The target is a DUF4219 domain-containing protein from Austropuccinia psidii MF-1.

Target sequence: MPEKPLLNNTSHIPILDGHNYTLWSIMMDVELSARGLREFCHSDTPLSSDPSKLIEWNQDNIEVVQLILSRLHQEIIISIVDRLTVKSAKALWAKITIKFAFQTVTNRGRTWVHW

Starting binder sequence: LVAEIFEMSFAVADALLAKLQGEPFDGEALVREVRRLLRRVQSDPNSSPKEIRALKRLIKMIKSIAGIPDN

Predicted structure:
Amino acid sequence: MPEKPLLNNTSHIPILDGHNYTLWSIMMDVELSARGLREFCHSDTPLSSDPSKLIEWNQDNIEVVQLILSRLHQEIIISIVDRLTVKSAKALWAKITIKFAFQTVTNRGRTWVHW
Amino acid sequence: LVAEIFEMSFAVADALLAKLQGEPFDGEALVREVRRLLRRVQSDPNSSPKEIRALKRLIKMIKSIAGIPDN
Repeated sequence: MPEKPLLNNTSHIPILDGHNYTLWSIMMDVELSARGLREFCHSDTPLSSDPSKLIEWNQDNIEVVQLILSRLHQEIIISIVDRLTVKSAKALWAKITIKFAFQTVTNRGRTWVHW
Repeated sequence: LVAEIFEMSFAVADALLAKLQGEPFDGEALVREVRRLLRRVQSDPNSSPKEIRALKRLIKMIKSIAGIPDN
């Protein structure tokens, strides 16, 4: 029986700033897992066509979007958010992953070369 | 009713986008719209507790986005 006193507190998750993606992604994944919301980052297919469950699914999805965005630096939010990523946790998570996991490796090498 | 809840959820997502892009939006008006719908559902003796919960959850989301206190 897991006991998770994580209600109403996300301040332990660092704010993503382009240099801490690995730590940010681990901490966010742990928090979403504790809330039972991790799968919204990896799937956008509801398991049920029941209307009340679809409503709940959609609200959970938007809540994950809000949670992720609350732990992003403002400049990063501006570059990531659009009409798709604000409505889909999967799309948002994927765009962050592509931009920062890939960008961290590439930008460090490129920045070093161009200095 | 289900369609109306989905439309309000999409309006919440659009409000979040507007806030993040520095665009003005009227969070108080969105809360009023959802509260109007909630009052309608609450006065229906056949209403589902899930629908009431969903609408209350939307109000919380809007207040969080707009910076409106819960008091």

Every structure and outcome described here is a computational prediction, not a measurement.

## Round 1: Ser9 and Ala13

Ser9Asn+Ala13Gln alters the binder's first helix, where Ser9 grazes target Asn58, Gln59 and Ile62, and Ala13 rests on target Val86 and Lys87. The pair is predicted to be advantageous and becomes the template, the best design so far. Asn9 hydrogen-bonds to target Asn58 and Gln59, while Gln13 packs on Ile62 and Lys87 and bonds to the Lys87 backbone. The longer amides probably reach polar partners more easily, though their contributions cannot be separated.

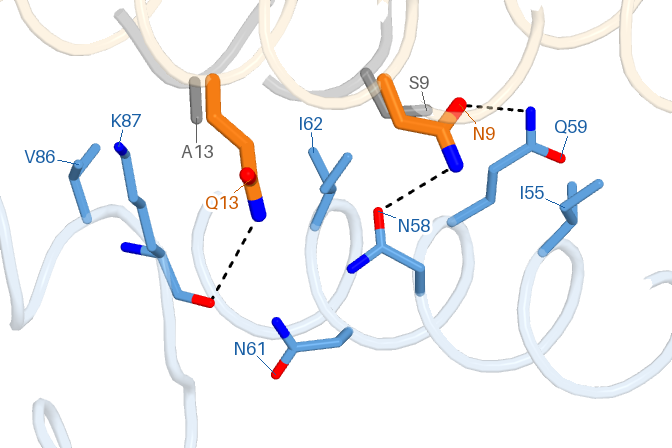
Ser9Asn+Ala13Gln near target Asn58, Gln59, Ile62 and Lys87, with old side chains gray, new ones orange and target residues blue. The close-ups each come from a single predicted structure, whose polar contacts are dashed; the text follows the consensus of the predictions, so the two can differ.

## Round 2: Asn9, Leu17, Ala54 and Ser64

In Asn9Tyr+Leu17Asn+Ala54Ser+Ser64Tyr, Asn9 starts out bonded to target Asn58 and Gln59, and Leu17 lies against target Asp82, Arg83 and Val86. The Ala54 backbone hydrogen-bonds to target Gln59, and Ser64 has no stable partner. The combination is predicted to be severely damaging and is discarded. No reliable binding mode emerges. Added bulk at position 9 and lost hydrophobic packing at 17 are both plausible causes.

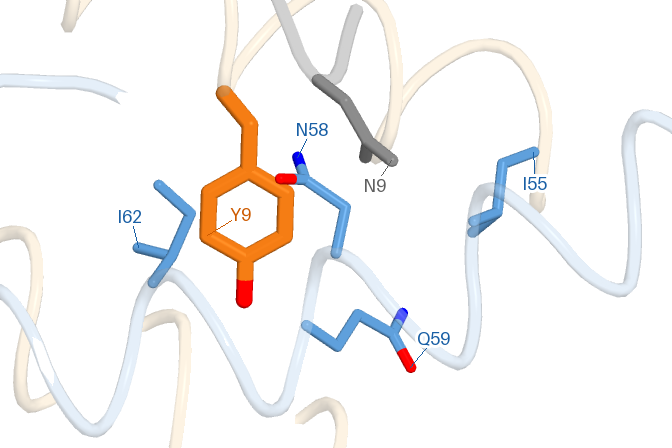
Asn9Tyr with target Ile55, Asn58, Gln59 and Ile62.

## Round 3: Val2

Val2Asp changes a residue at the start of the first helix that touches target Pro51 and Ile55. Predicted to be advantageous, it joins the template. Asp2 keeps the same partners, so the contacts do not explain the gain. Aspartate often stabilizes the amino-terminal end of a helix and may do so here.

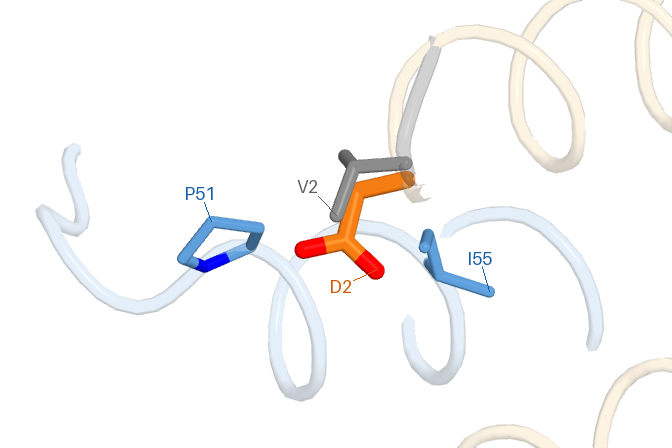
Val2Asp beside target Pro51 and Ile55.

## Round 4: Leu20 and Val34

Leu20Ala+Val34Ile pairs a first-helix leucine that contacts target Leu69, Ile77 and Val81 with a second-helix valine outside the interface. The result is predicted to be advantageous, and both replacements are kept. Ala20 retains only target Val81, but binder Leu16 gains packing on target Val65, Gln66 and Leu69. A smaller residue at 20 may let the helix settle closer, although Ile34, still without a target partner, could also contribute.

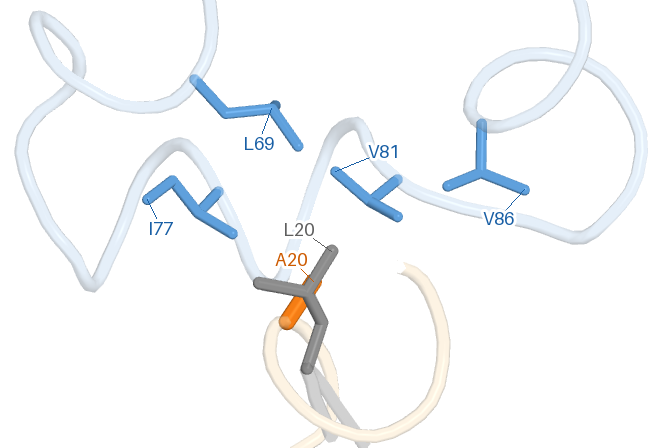
Leu20Ala with target Leu69, Ile77, Val81 and Val86.

## Round 5: Phe6, Val12, Ala20 and Arg57

Phe6Ile+Val12Trp+Ala20Leu+Arg57Ala spans the first and third helices. On the target, Phe6 covers Leu54 and Ile55, Val12 brushes Ile62, Ala20 meets Val81, and Arg57 forms salt bridges with Asp60 and Glu63. The set is predicted to be highly damaging, and the template stands. The complex cannot be modelled with confidence. Removing the salt bridges or crowding the first helix could be responsible.

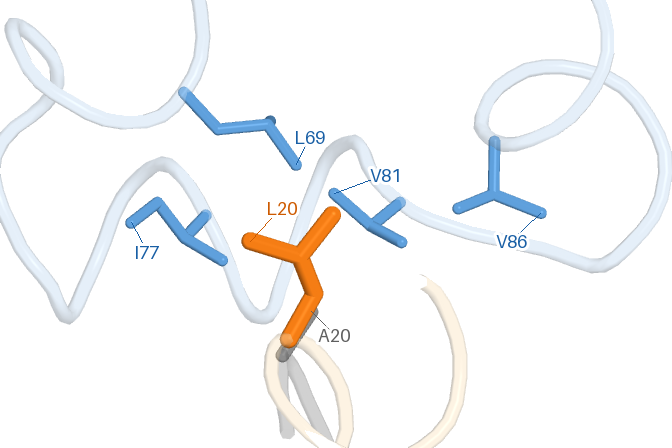
Ala20Leu overlaid on the template's pose, near target Leu69, Ile77 and Val81.

## Round 6: Asp70

Asp70Glu lengthens a residue in the binder's tail that has no lasting contact with the target. It is predicted to be tolerated, with essentially no change, and is not adopted. Glu70 also lacks a steady partner, and keeping the charge at such a site probably alters little.

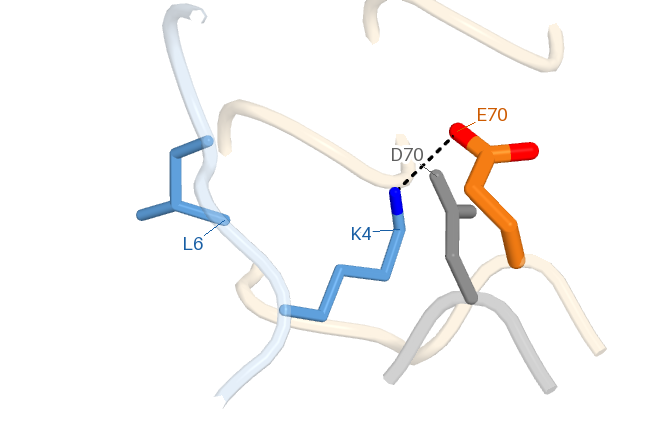
Asp70Glu with target Lys4 and Leu6.

## Round 7: Asn9 and Lys60

Asn9Tyr+Lys60Arg replaces the amide that bonds to target Asn58 and Gln59, along with a third-helix lysine that has no regular partner. This variant is predicted to be strongly damaging and is set aside. Tyr9 packs on target Asn58 and Ile62 without the hydrogen bonds, and binder Leu58 loses target Gln59. Since Arg60 stays clear of the target, the likelier cause is a ring too bulky for position 9.

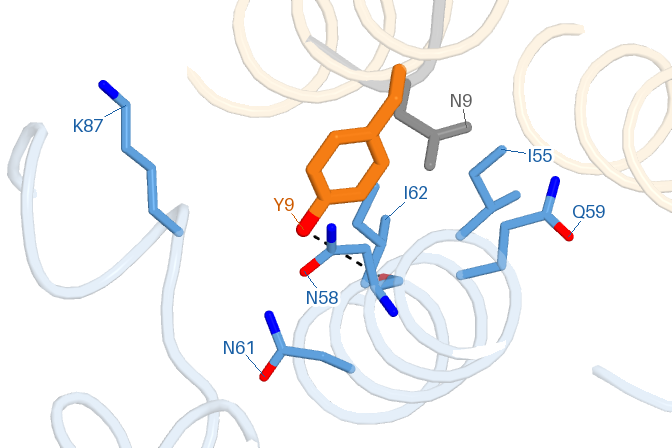
Asn9Tyr among target Asn58, Gln59 and Ile62.

## Round 8: Ile5 and Arg57

Before Ile5Arg+Arg57Gln, Ile5 leans on target Ile55, and Arg57 pairs with target Asp60 and Glu63. Together the replacements are predicted to be very damaging, so neither is kept. No dependable pose is found. Either could be at fault, since one puts charge against a hydrophobic side chain and the other removes charge from an acidic patch.

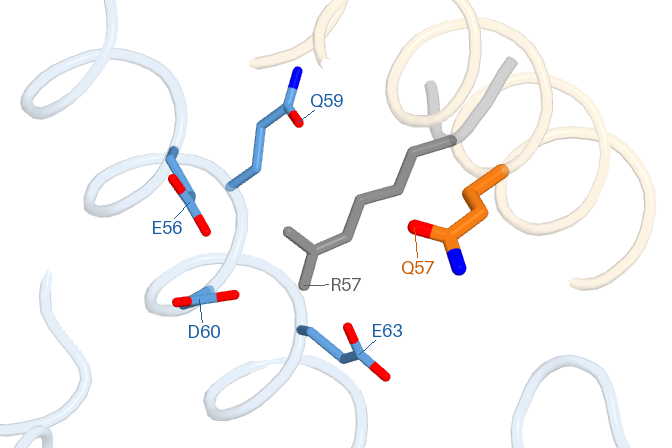
Arg57Gln overlaid on the template's pose, with target Gln59, Asp60 and Glu63.

## Round 9: Ile65

Ile65Thr affects a third-helix residue in faint contact with target Gln66. The replacement is predicted to be damaging and is dropped. Thr65 and the backbone of binder Met61 gain hydrogen bonds to Gln66, but binder Leu16 loses target Val65, Leu69 and Val86. The new bonds apparently fail to repay the lost hydrophobic packing.

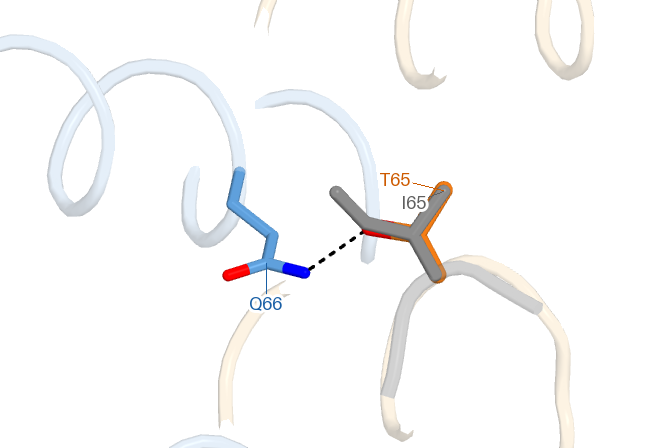
Ile65Thr beside target Gln66.

## Round 10: Ala54 and Arg57

Ala54Ile+Arg57Asp changes third-helix neighbours: Ala54, whose backbone bonds to target Gln59, and Arg57, the partner of target Asp60 and Glu63. The pair is predicted to be severely damaging, leaving the template as it was. The binder's placement becomes uncertain. Asp57 would be expected to repel the target's carboxylates, and the branched Ile54 may add crowding.

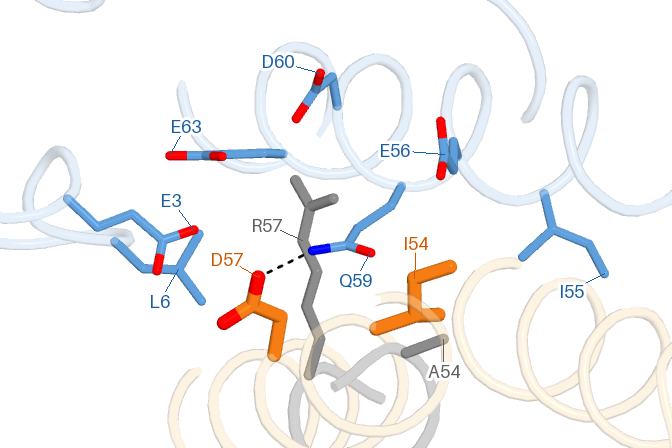
Ala54Ile+Arg57Asp near target Glu56, Gln59, Asp60 and Glu63.

## Round 11: Leu1

Leu1Met exchanges the binder's first residue, which does not steadily touch the target. The exchange is predicted to be advantageous and enters the template. Met1 has no stable partner either, so the contacts offer no explanation.

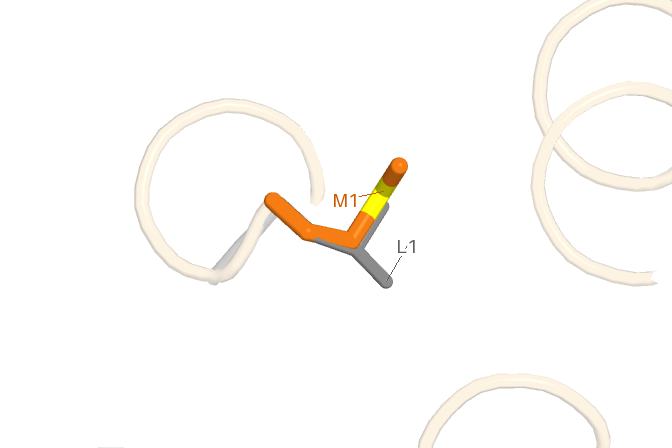
Leu1Met, with no target residue near enough to draw.

## Round 12: Ile5 and Ala20

Ile5Ser+Ala20Phe acts on opposite ends of the first helix, where Ile5 contacts target Ile55 and Ala20 contacts target Val81. It is predicted to be highly damaging and is not retained. Phe20 reaches target Leu69, Ile77 and Val81, and binder Gln13 gains a bond to target Asn58. However, Ser5 and binder Asp2 lose Ile55, and binder Asn9 loses its hydrogen bonds. Shrinking one end while enlarging the other may tilt the helix out of place.

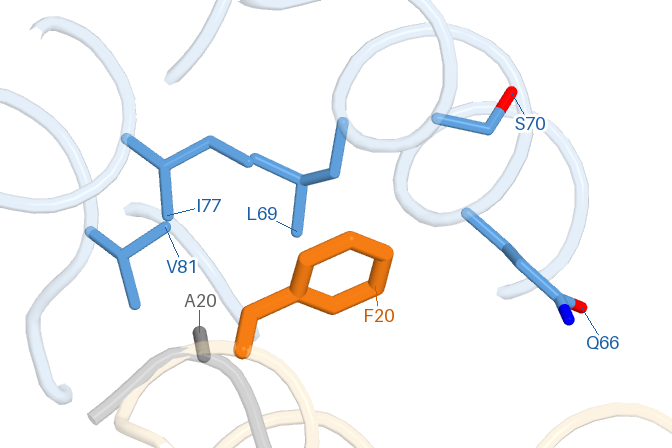
Ala20Phe with target Leu69, Ile77 and Val81.

## Round 13: Ser43

Ser43Ala removes a hydroxyl from the second helix, outside the interface. The prediction is that it is tolerated, with no clear effect, and the template keeps serine. Ala43 likewise makes no steady target contact, which probably accounts for the neutral result.

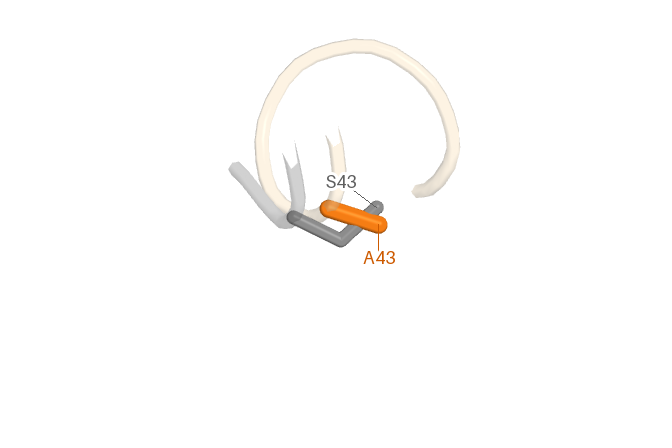
Ser43Ala, with no target residue within drawing range.

## Round 14: Arg57

Arg57Tyr replaces only the arginine that packs on target Gln59 and Asp60 and forms salt bridges with Asp60 and Glu63. This single replacement is predicted to be strongly damaging, and arginine stays. Tyr57 still touches Gln59 and hydrogen-bonds to Glu63, but cannot pair charges. Together with the alanine, glutamine and aspartate variants, this suggests that the acidic patch needs a positive partner.

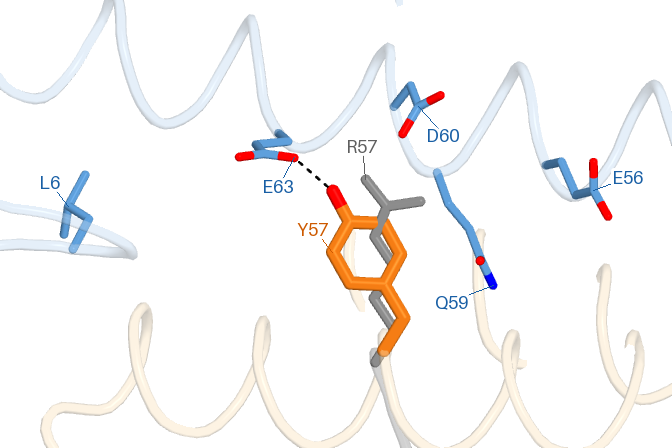
Arg57Tyr facing target Gln59, Asp60 and Glu63.

## Round 15: Asn9, Ser48, Leu55 and Asp70

Of the binder residues in Asn9Ile+Ser48Thr+Leu55Ile+Asp70Pro, only Asn9 consistently contacts the target, through Asn58 and Gln59. The combination is predicted to be advantageous and forms the new template. Ile9 trades the hydrogen bonds for packing on target Ile55 and Asn58, and binder Val12 gains target Ile62. Binder Arg57 and Leu58 lose some packing, and the other new residues remain outside the interface. Position 9 thus seems to depend more on a compact fit than on hydrogen bonding, though Ile9 alone cannot be credited.

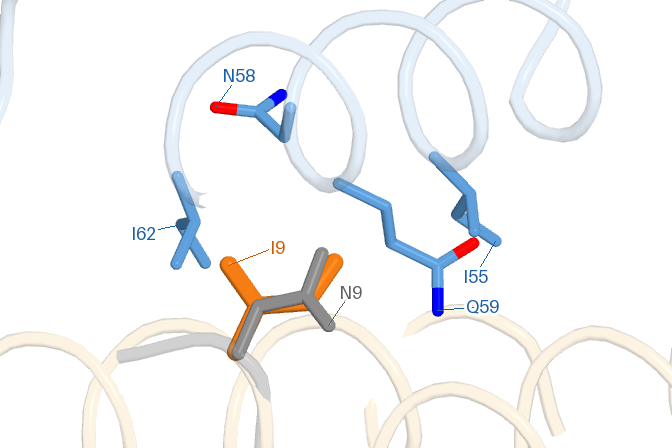
Asn9Ile with target Ile55, Asn58, Gln59 and Ile62.

## Round 16: Val12

Val12Gly removes the side chain that now packs on target Ile62. The loss is predicted to be very damaging, so valine remains. No convincing complex is obtained. Glycine probably both leaves a gap at Ile62 and weakens the first helix.

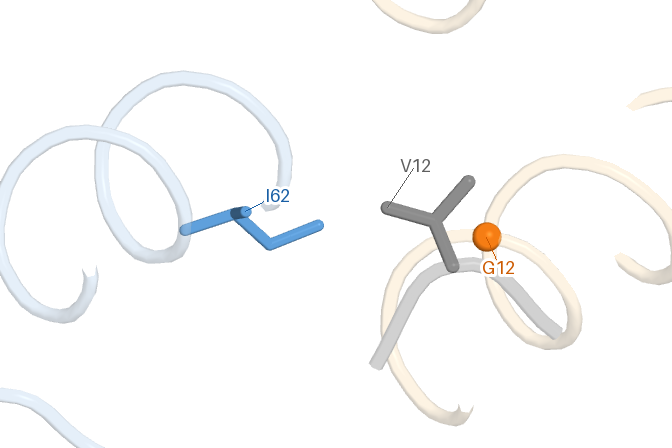
Val12Gly overlaid on the template's pose, beside target Ile62.

## Round 17: Phe6, Val12, Ala20 and Asn71

Phe6Leu+Val12Leu+Ala20Gly+Asn71Gln alters the first helix and the terminal Asn71, which has no steady partner. On the target, Phe6 contacts Leu54 and Ile55, Val12 contacts Ile62, and Ala20 touches Val81 while its backbone bonds to Gln74. The set is predicted to be severely damaging and is discarded. The pose is no longer well defined. Altered hydrophobic shapes or a helix loosened by glycine may be the cause, but none is tested alone.

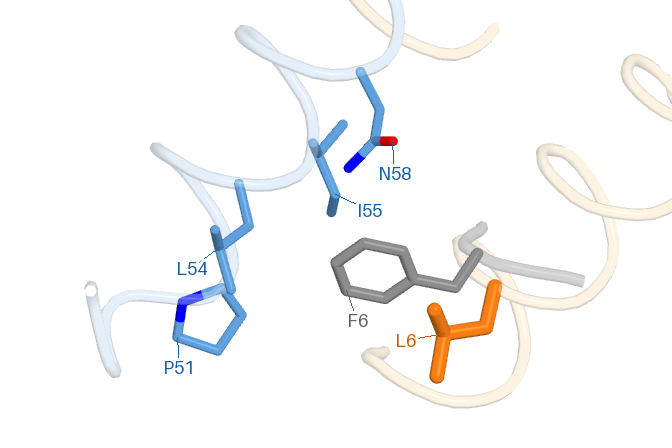
Phe6Leu overlaid on the template's pose, near target Leu54, Ile55 and Asn58.

## Round 18: Phe6 and Ile9

Phe6Leu+Ile9Tyr changes adjacent helical turns, where Phe6 sits on target Leu54 and Ile55, and Ile9 on target Ile55 and Asn58. Predicted to be highly damaging, the pair is not carried forward. Leu6 merely skims Asn58. Tyr9 packs broadly and bonds to target Gln59, yet binder Val12 loses target Ile62, and binder Leu16 loses target Val65 and Gln66. The tyrosine may prop the helix away while the smaller Leu6 weakens its hold.

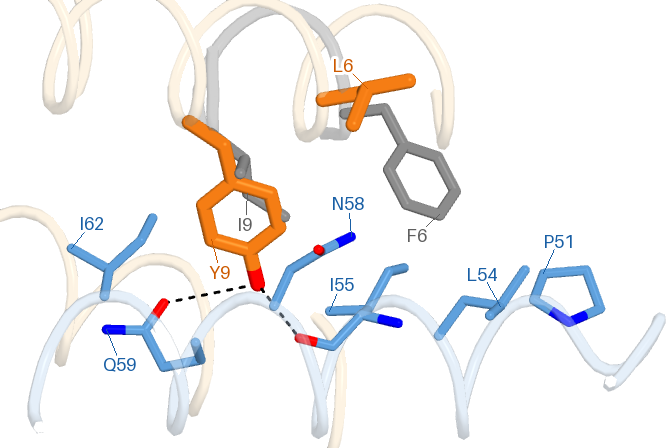
Phe6Leu+Ile9Tyr with target Leu54, Ile55, Asn58, Gln59 and Ile62.

## Round 19: Met61

Met61Phe replaces a third-helix residue lying on target Gln59 and Ile62. It is predicted to be tolerated, with no appreciable change, and methionine is retained. Phe61 contacts target Ile62, Glu63 and Gln66. Binder Leu16 swaps target Val65 for Ile62, and binder Leu17 gains target Val81. Gains and losses appear to balance.

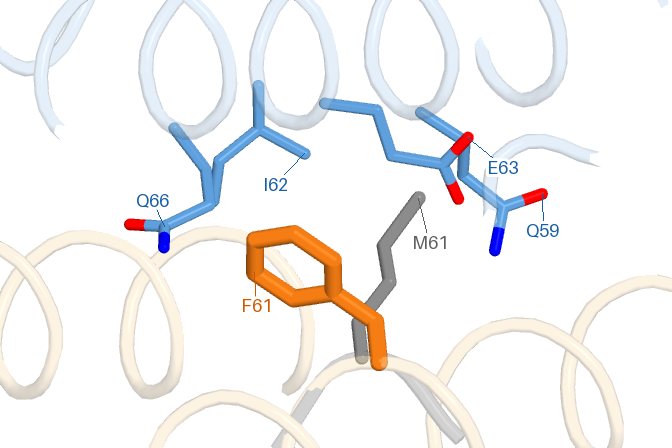
Met61Phe with target Gln59, Ile62, Glu63 and Gln66.

## Final design and target preferences

The best design is the template from round 15. It has a confidently modelled interface and is predicted to be highly advantageous relative to the start. It carries Leu1Met+Val2Asp+Ser9Ile+Ala13Gln+Leu20Ala+Val34Ile+Ser48Thr+Leu55Ile+Asp70Pro.

Final binder sequence: MDAEIFEMIFAVQDALLAKAQGEPFDGEALVREIRRLLRRVQSDPNSTPKEIRAIKRLIKMIKSIAGIPPN

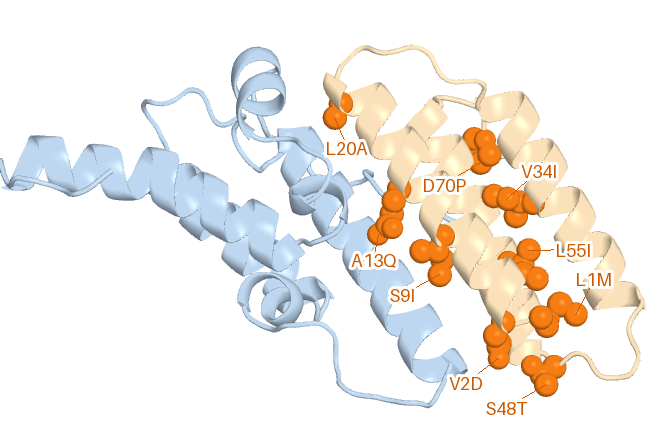
The final complex, with the target pale blue, the binder pale orange and side chains that differ from the start as orange spheres.

The predictions favor a closely seated, largely hydrophobic first helix. Binder Ile5 and Phe6 cover the target's Leu54 and Ile55 patch, with Asp2 at its edge. Position 9 suits a compact residue such as isoleucine or asparagine. Val12 and Gln13 meet target Ile62, with Gln13 extending to Lys87. Binder Leu16 packs on target Val65, Gln66, Leu69 and Val86, and Leu17 on Asp82, Arg83 and Val86. Alanine is the favored residue at 20, beside target Val81.

On the third helix, the predictions favor arginine at 57, opposite target Asp60 and Glu63, and retain the backbone bond from Ala54 to target Gln59. Position 61 accepts methionine or phenylalanine, while Ser64 and Ile65 meet target Gln66.

The clearest things to avoid, each predicted to be damaging alone, are glycine at 12, threonine at 65 and loss of the positive charge at 57. Tyrosine at 9, polar residues at 5, smaller residues at 6, and large residues or glycine at 20 are also disfavored, though only in combinations. The predictions give little reward for new local contacts that cost packing elsewhere along the first helix.